# Editing a minibinder against an Acetobacter ANTAR domain protein

The target is an ANTAR domain-containing protein from Acetobacter, and the sequence used here may be just one domain of it. The binding site is mostly helical, with both hydrophobic and charged side chains. The binder is a 90-residue minibinder that meets it with two helices.

Target sequence: MRNIAEEARLTARNAGLMLALQLAVGMLSRRDQAELARILSARAKADRHKVDVHDALEIVSDLLTPTSLKQG

Starting binder: SEEEEEEEIEEDIEILSIIIKILEKGKRILEVLIEELERELKEEEGEDRERKRRRLRIVRRNYSYFEALLEALRRIRKRRKEELEEEEEE

Folding the sequences together gives this model.
């Protein structure tokens, strides 16, 4: 049986993986980032009645959208 | 130039491969977390079970993120490899 400290450690590891993912996606070329965003957006629309998957794909698509010059 | 274009595509493939490896390792970590939470859920009762059920849902959601990303990135990498082959045949 795992204790509360183990659970917190696993949660922190999961958060670290999401951060690593964000940084890694930033290493992609602009062309690849745009193509990735298109693929994920299309998948999110196709899977919209699977709420958990749809939310996940939207979050990743938002992470891939350039924020430096683009408006809302 | 054709040589610069081929070098650019090769670099893209290399970066894509690194990212795919990171996601594959992350996916394995999430698989272990899911297995541990599922095992613990069988032994828990009451409010502790409900809390672990919510946590399991979050981890499964993140796993779905990694799967969606891997599928998309592998598809892009395959396309870049096909582009490189077309350049070499010319």
């Amino acid at each position: 049986m795992r204790n509360i400290a183990e659970e917190a450690r696993l949660t922190a590891r999961n958060a670290g993986l999401m951060l690593a993912l964000q940084l890694a996606v930033g290493m992609l070329s602009r062309r690849d980032q745009a193509e990735l965003a298109r693929i994920l957006s299309a998948r999110a629309k196709a899977d919209r009645h699977k709420v958990d998957v749809h939310d996940a794909l939207e979050i990743v698509s938002d992470l891939l959208t350039p924020t430096s010059l683009k408006q809302g | 130039s054709e040589e610069e274009e081929e070098e650019e595509i090769e670099e893209d493939i290399e970066i894509l491969s690194i990212i795919i490896k990171i996601l594959e390792k992350g996916k394995r970590i999430l698989e272990v977390l899911i297995e541990e939470l599922e095992r613990e859920l069988k032994e828990e009762e009451g409010e502790d079970r409900e809390r672990k059920r919510r946590r399991l849902r979050i981890v499964r959601r993140n796993y779905s993120y990694f799967e969606a990303l891997l599928e998309a990135l592998r598809r892009i990498r395959k396309r870049r490899k096909e582009e490189l082959e077309e350049e070499e045949e010319e």

Every structure and binding effect described here is computed, not measured. Each round makes one edit to the running best, which at first is the starting binder.

## Facing the target's N-terminal helix

Round 1. On the binder's first helix, L33 packs against target L10. Should I worry that L33E might harm binding?

Prediction: No, it seems to leave binding alone, and the edit is not kept. The glutamate trades the L10 contact for a hydrogen bond to target N14, while binder I29 loses touch with target L17. The polar gain may offset the lost packing.

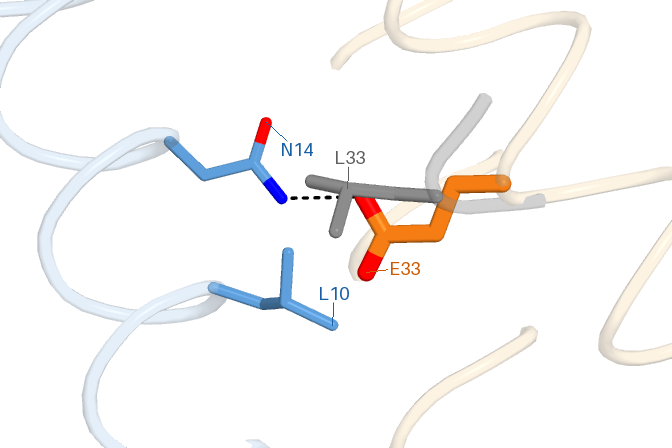
L33E beside target L10 and N14, with the old side chain in gray, the new one in orange and target residues in blue. Dashes in these pictures mark polar contacts in a single prediction; the text goes by what most predictions agree on, which may be fewer bonds.

Round 2. On the binder's second helix, R55 packs against target E7, forms a salt bridge with it and hydrogen-bonds to target T11. True or false: R55L would boost affinity.

Prediction: False; computed affinity stays level, so R55 remains. Leucine gives up both polar links and rests on target L10, apparently an even exchange in this design.

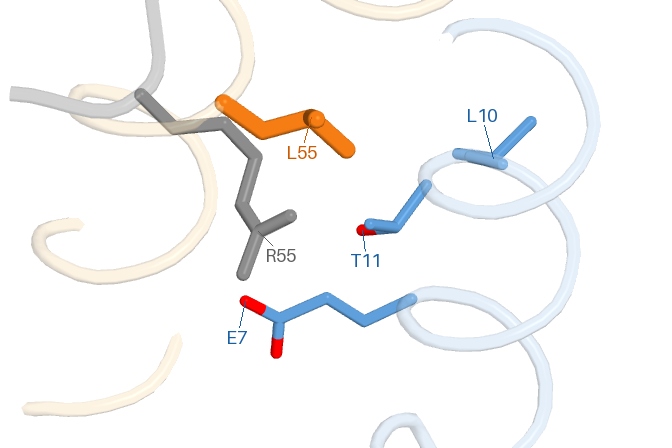
R55L with target E7, L10 and T11.

## The middle of the binder's second helix

Round 3. Binder L69 sits against target L21, L36 and V60. Is the L69Y variant likely to gain or lose affinity?

Prediction: Likely to gain, and it becomes the running best. Tyrosine keeps target L21 and L36 and reaches V25 and L40, although both it and binder Y65 are now out of contact with target V60. The larger ring probably fills this hydrophobic pocket more completely than leucine does.

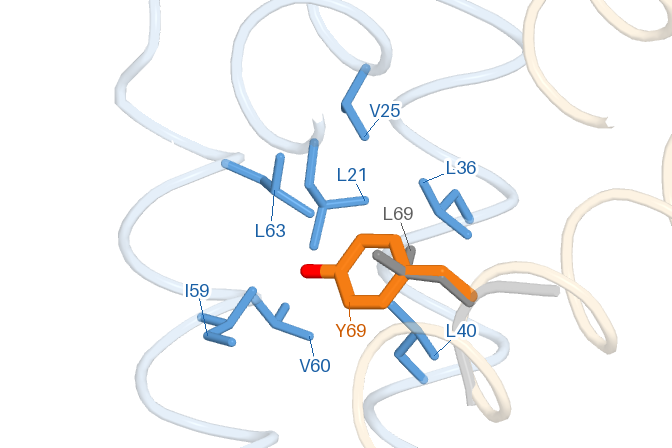
L69Y among target residues including L21, V25, L36, L40 and V60.

Round 4. Binder I58 only grazes target N14. Does the I58M variant bind more tightly than the running best?

Prediction: No, modelled binding is essentially unchanged, and I58 stays. Methionine also just brushes N14, so the swap seems to have little to act on.

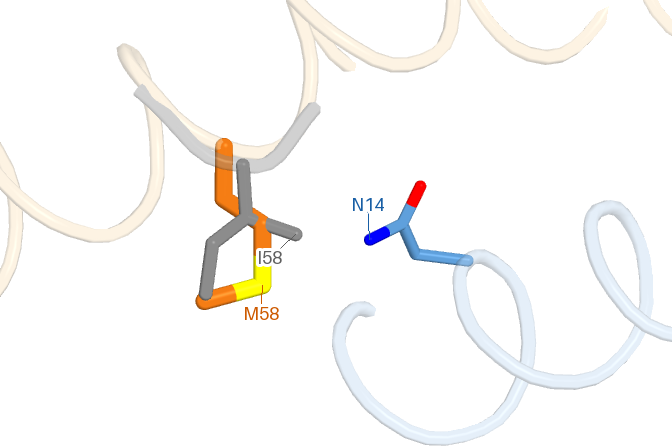
I58M next to target N14.

Round 5. Binder Y65 lies against target M18 and A56. Compared with the running best, does the Y65W version have improved binding?

Prediction: No, binding is expected to be on a par, so Y65 is retained. Tryptophan holds on to target A56 and exchanges M18 for I59. The bigger ring appears to move the hydrophobic contact without adding to it.

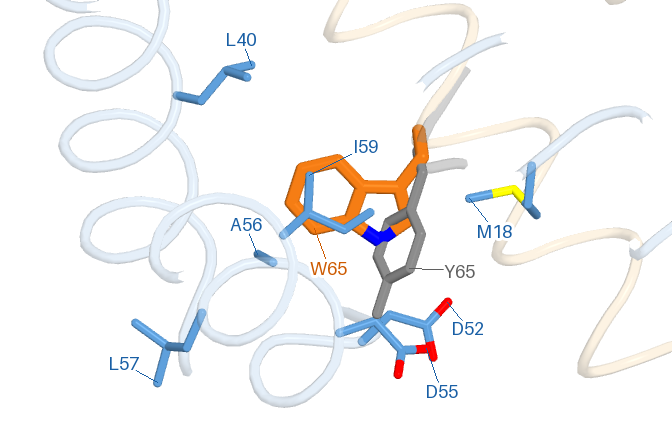
Y65W with nearby target residues, including M18, A56 and I59.

Round 6. Binder A72 packs against target I39. Should A72L be considered a gain-of-binding variant?

Prediction: No, it brings a large predicted loss of binding and is discarded. The variant has no reliably placed complex, so its contacts cannot be read. A plausible explanation is that the helices come very close here, leaving room for a methyl group but not a branched leucine.

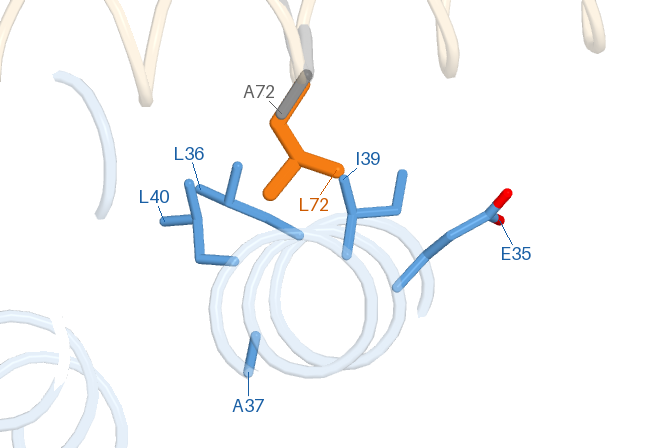
A72L laid onto the earlier design's pose, near target E35, L36, A37, I39 and L40.

## Along the binder's first helix

Round 7. In the running best, binder L33 touches target L10 and R13. Should I worry that L33W might harm binding?

Prediction: No, binding looks about the same, and the edit is not carried forward. Tryptophan keeps both contacts and adds target N14. Elsewhere, binder K52 gains a salt bridge to target E6 and binder I29 loses target R13. Extra bulk seems to earn little on this partly polar patch.

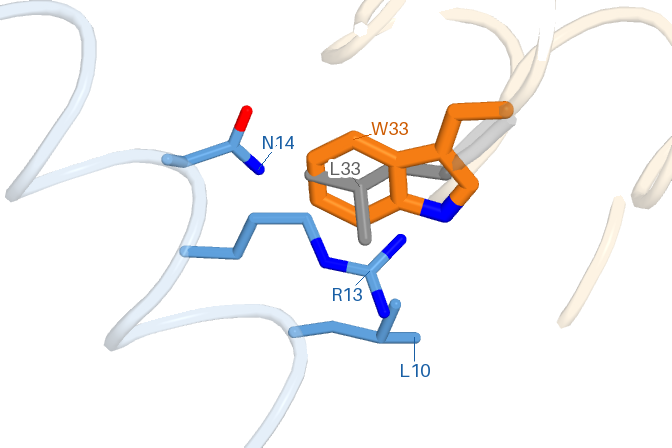
L33W with target L10, R13 and N14.

Round 8. Binder L33 still rests on target L10 and R13. True or false: L33E, now made in the design carrying Y69, would boost affinity.

Prediction: True, computed affinity goes up, and this is the new running best. The glutamate makes only glancing contact with target L10, R13 and N14, so the contacts do not explain the gain, though a negative charge near R13 could help. The same edit was neutral in round 1, which suggests that its value depends on the rest of the binder.

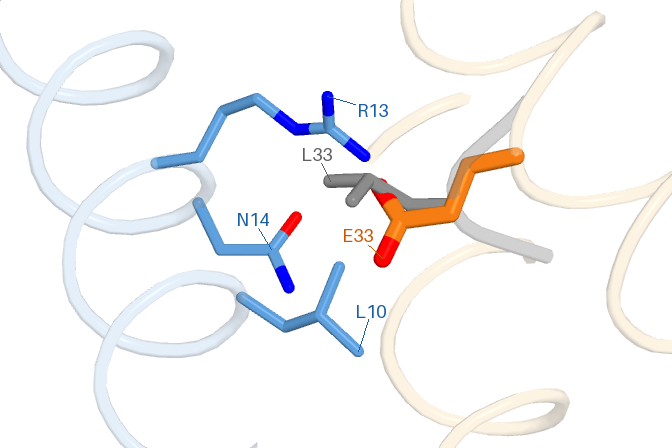
L33E with target L10, R13 and N14.

Round 9. Binder L16 packs against L28 in a target loop. Is the L16F variant likely to gain or lose affinity?

Prediction: Likely to lose, so L16 stays. Phenylalanine keeps target L28 but also presses on D32. The ring may shield that carboxylate from water while offering no hydrogen bond in return.

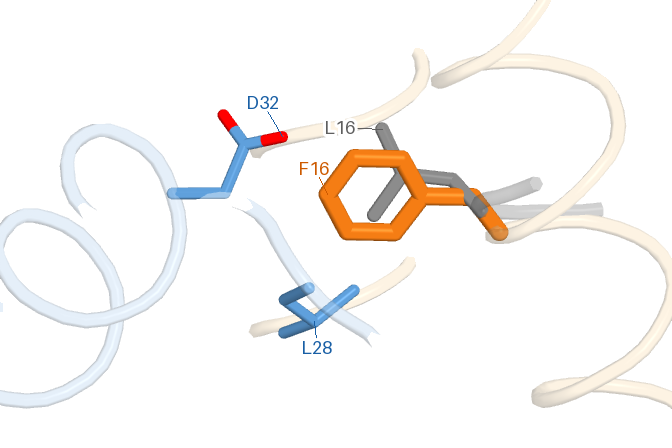
L16F beside target L28 and D32.

Round 10. Binder D12 lies near target D32, another negative charge. Does the D12E variant bind more tightly than the running best?

Prediction: No, modelled binding is essentially unchanged, and D12 remains. The longer side chain touches and hydrogen-bonds to target S29 and forms a salt bridge with R31, but it is still close to D32. The lingering repulsion, along with competition from water, may limit what the new links are worth.

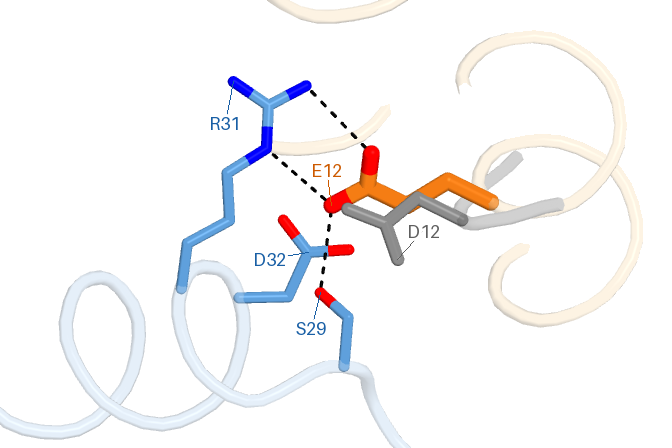
D12E with target S29, R31 and D32.

## Along the binder's second helix

Round 11. Binder E83 forms a salt bridge with target R31. Compared with the running best, does the E83F version have improved binding?

Prediction: No, binding is expected to be on a par, and E83 stays. Phenylalanine finds no stable contact with the target, and binder R79 comes away from target E35. Binder D12 now pairs with target R31, which may make up for the missing bridge.

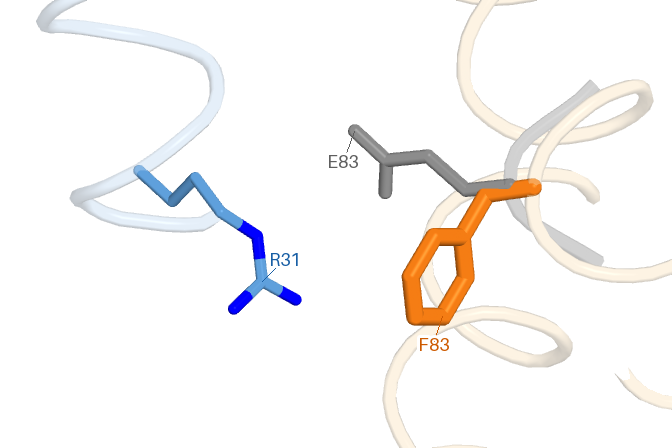
E83F near target R31.

Round 12. Binder A72 still packs against target I39. Should A72M be considered a gain-of-binding variant?

Prediction: No, it is predicted to lose binding and is dropped. Methionine reaches target L36, I39 and L40, but the neighboring binder residue L73 loses its hold on L36. As with leucine, crowding is the likely cause. The loss is smaller this time, perhaps because an unbranched, flexible chain adapts better to a tight space.

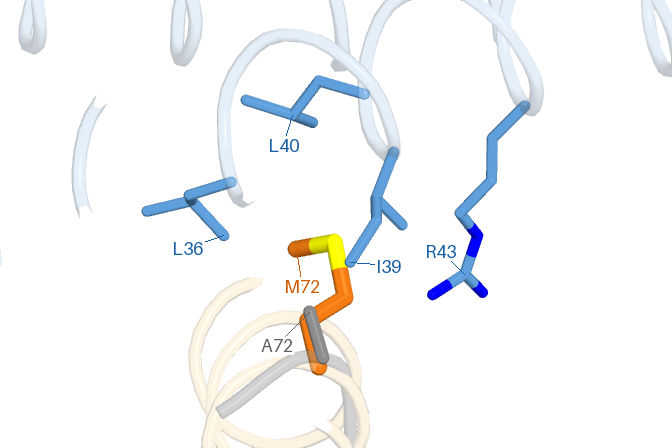
A72M among target L36, I39, L40 and R43.

Round 13. Binder K52 has no lasting contact with the target. Should I worry that K52D might harm binding?

Prediction: No, it seems to leave binding alone, and it is not kept. Aspartate does not engage the target either, although binder R55 gains a salt bridge to target E7. Position 52 is probably too peripheral for a charge reversal to matter much.

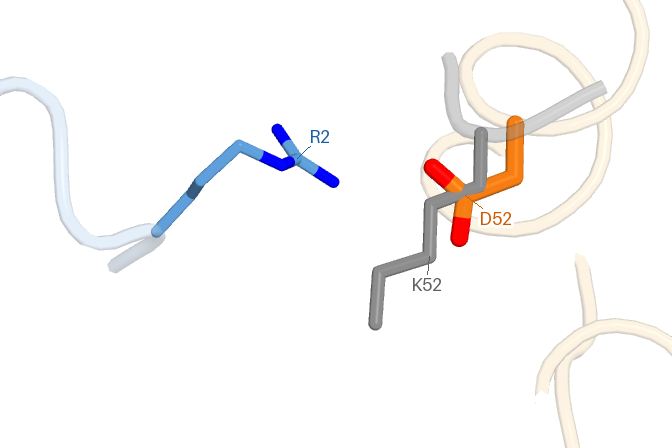
K52D with target R2.

Round 14. Binder R55 now touches target L10 and hydrogen-bonds to T11. True or false: R55L, made alongside Y69 and E33, would boost affinity.

Prediction: True, computed affinity goes up, and the variant becomes the running best. Leucine gives up the hydrogen bond and packs against target E7 and L10. In round 2, where it was neutral, this edit cost a salt bridge to E7. Here the arginine has no such bridge to lose, which may tip the balance toward a compact hydrophobic side chain.

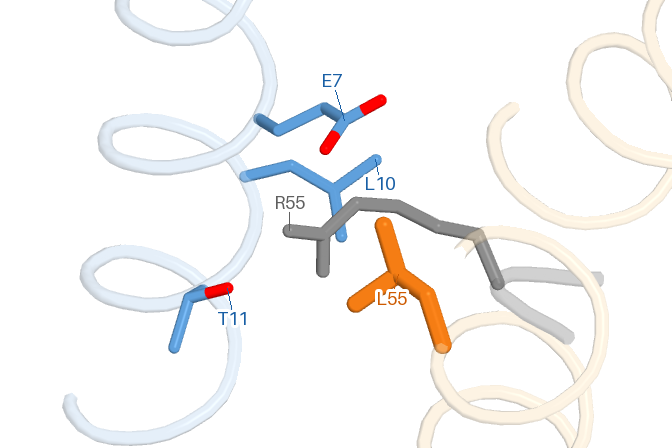
R55L with target E7, L10 and T11.

## Around target R13 and L28

Round 15. In the running best, binder E33 packs against target L10, forms a salt bridge with R13 and hydrogen-bonds to N14. Is the E33L variant likely to gain or lose affinity?

Prediction: Likely to lose, so E33 is retained. Leucine touches target L10 and R13 but can make neither polar link. Binder L55 also loses target E7, and binder I76 loses target D32. The result agrees with round 8 and suggests that, in this design, the glutamate's polar links are worth more than leucine's packing.

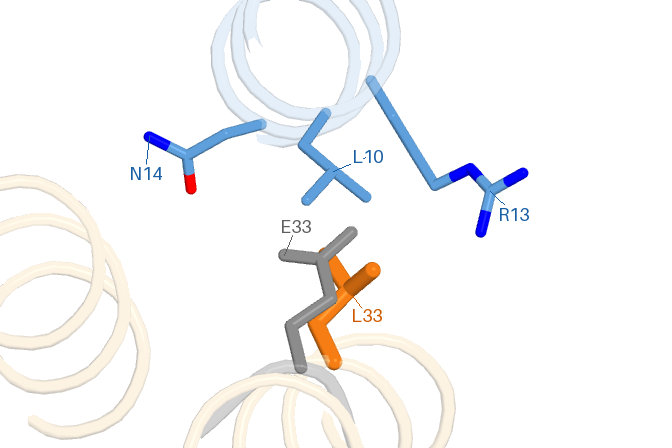
E33L with target L10, R13 and N14.

Round 16. Binder L16 still rests on target L28. Does the L16Y variant bind more tightly than the running best?

Prediction: No, modelled binding is essentially unchanged, and L16 stays. Tyrosine packs against target L28 and D32 and hydrogen-bonds to D32 and the backbone of S29. Among other shifts, binder I19 loses target L28 and binder L73 loses target L36. The hydroxyl may repay the cost of placing a ring beside D32, which phenylalanine could not do.

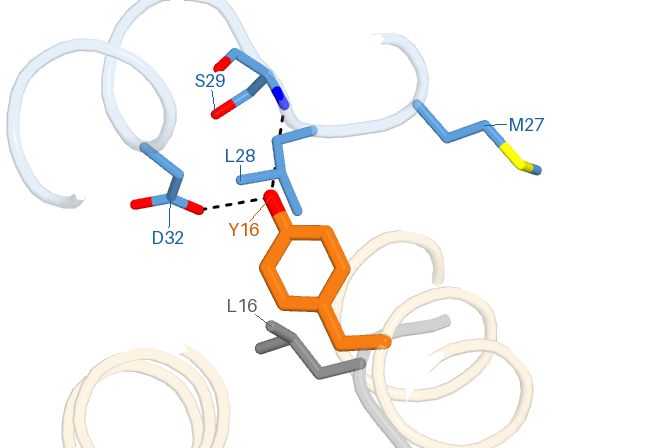
L16Y with target M27, L28, S29 and D32.

## The whole interface

The best design overall carries L69Y, L33E and R55L. It is predicted to bind far better than the starting binder, and its interface is modelled with confidence.

Final binder: SEEEEEEEIEEDIEILSIIIKILEKGKRILEVEIEELERELKEEEGEDRERKRRLLRIVRRNYSYFEAYLEALRRIRKRRKEELEEEEEE

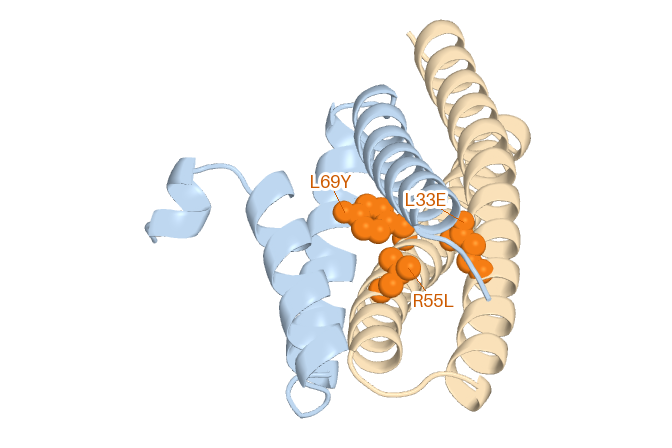
The final complex, with the target in pale blue, the binder in pale orange and side chains that differ from the start as orange spheres.

What does this target want from a binder? The predictions favor a hydrophobic center with closely matched side-chain sizes. Binder position 69 does better with tyrosine than with leucine, filling the pocket formed by target L21, V25, L36, L40 and V60. Position 72, facing target I39, does best as alanine. Binder Y65 and F66 cover target M18, while the unedited I19, L23, L30, L73 and I76 supply further packing.

Along the target's N-terminal helix, the predictions favor glutamate at binder position 33, for target R13 and N14, and leucine at position 55, against target E7 and L10. Both help only once other edits are in place, so a neutral edit can be worth retrying. Salt bridges line the rim, including binder E71 with target R43 and binder R80 with target D32 and E35, though neither is tested here.

The predictions argue against bulk at binder position 72, a ring with no polar group at position 16, and a return to leucine at position 33. They show no benefit from the edits at positions 12, 52, 58, 65 and 83, even where new contacts appear.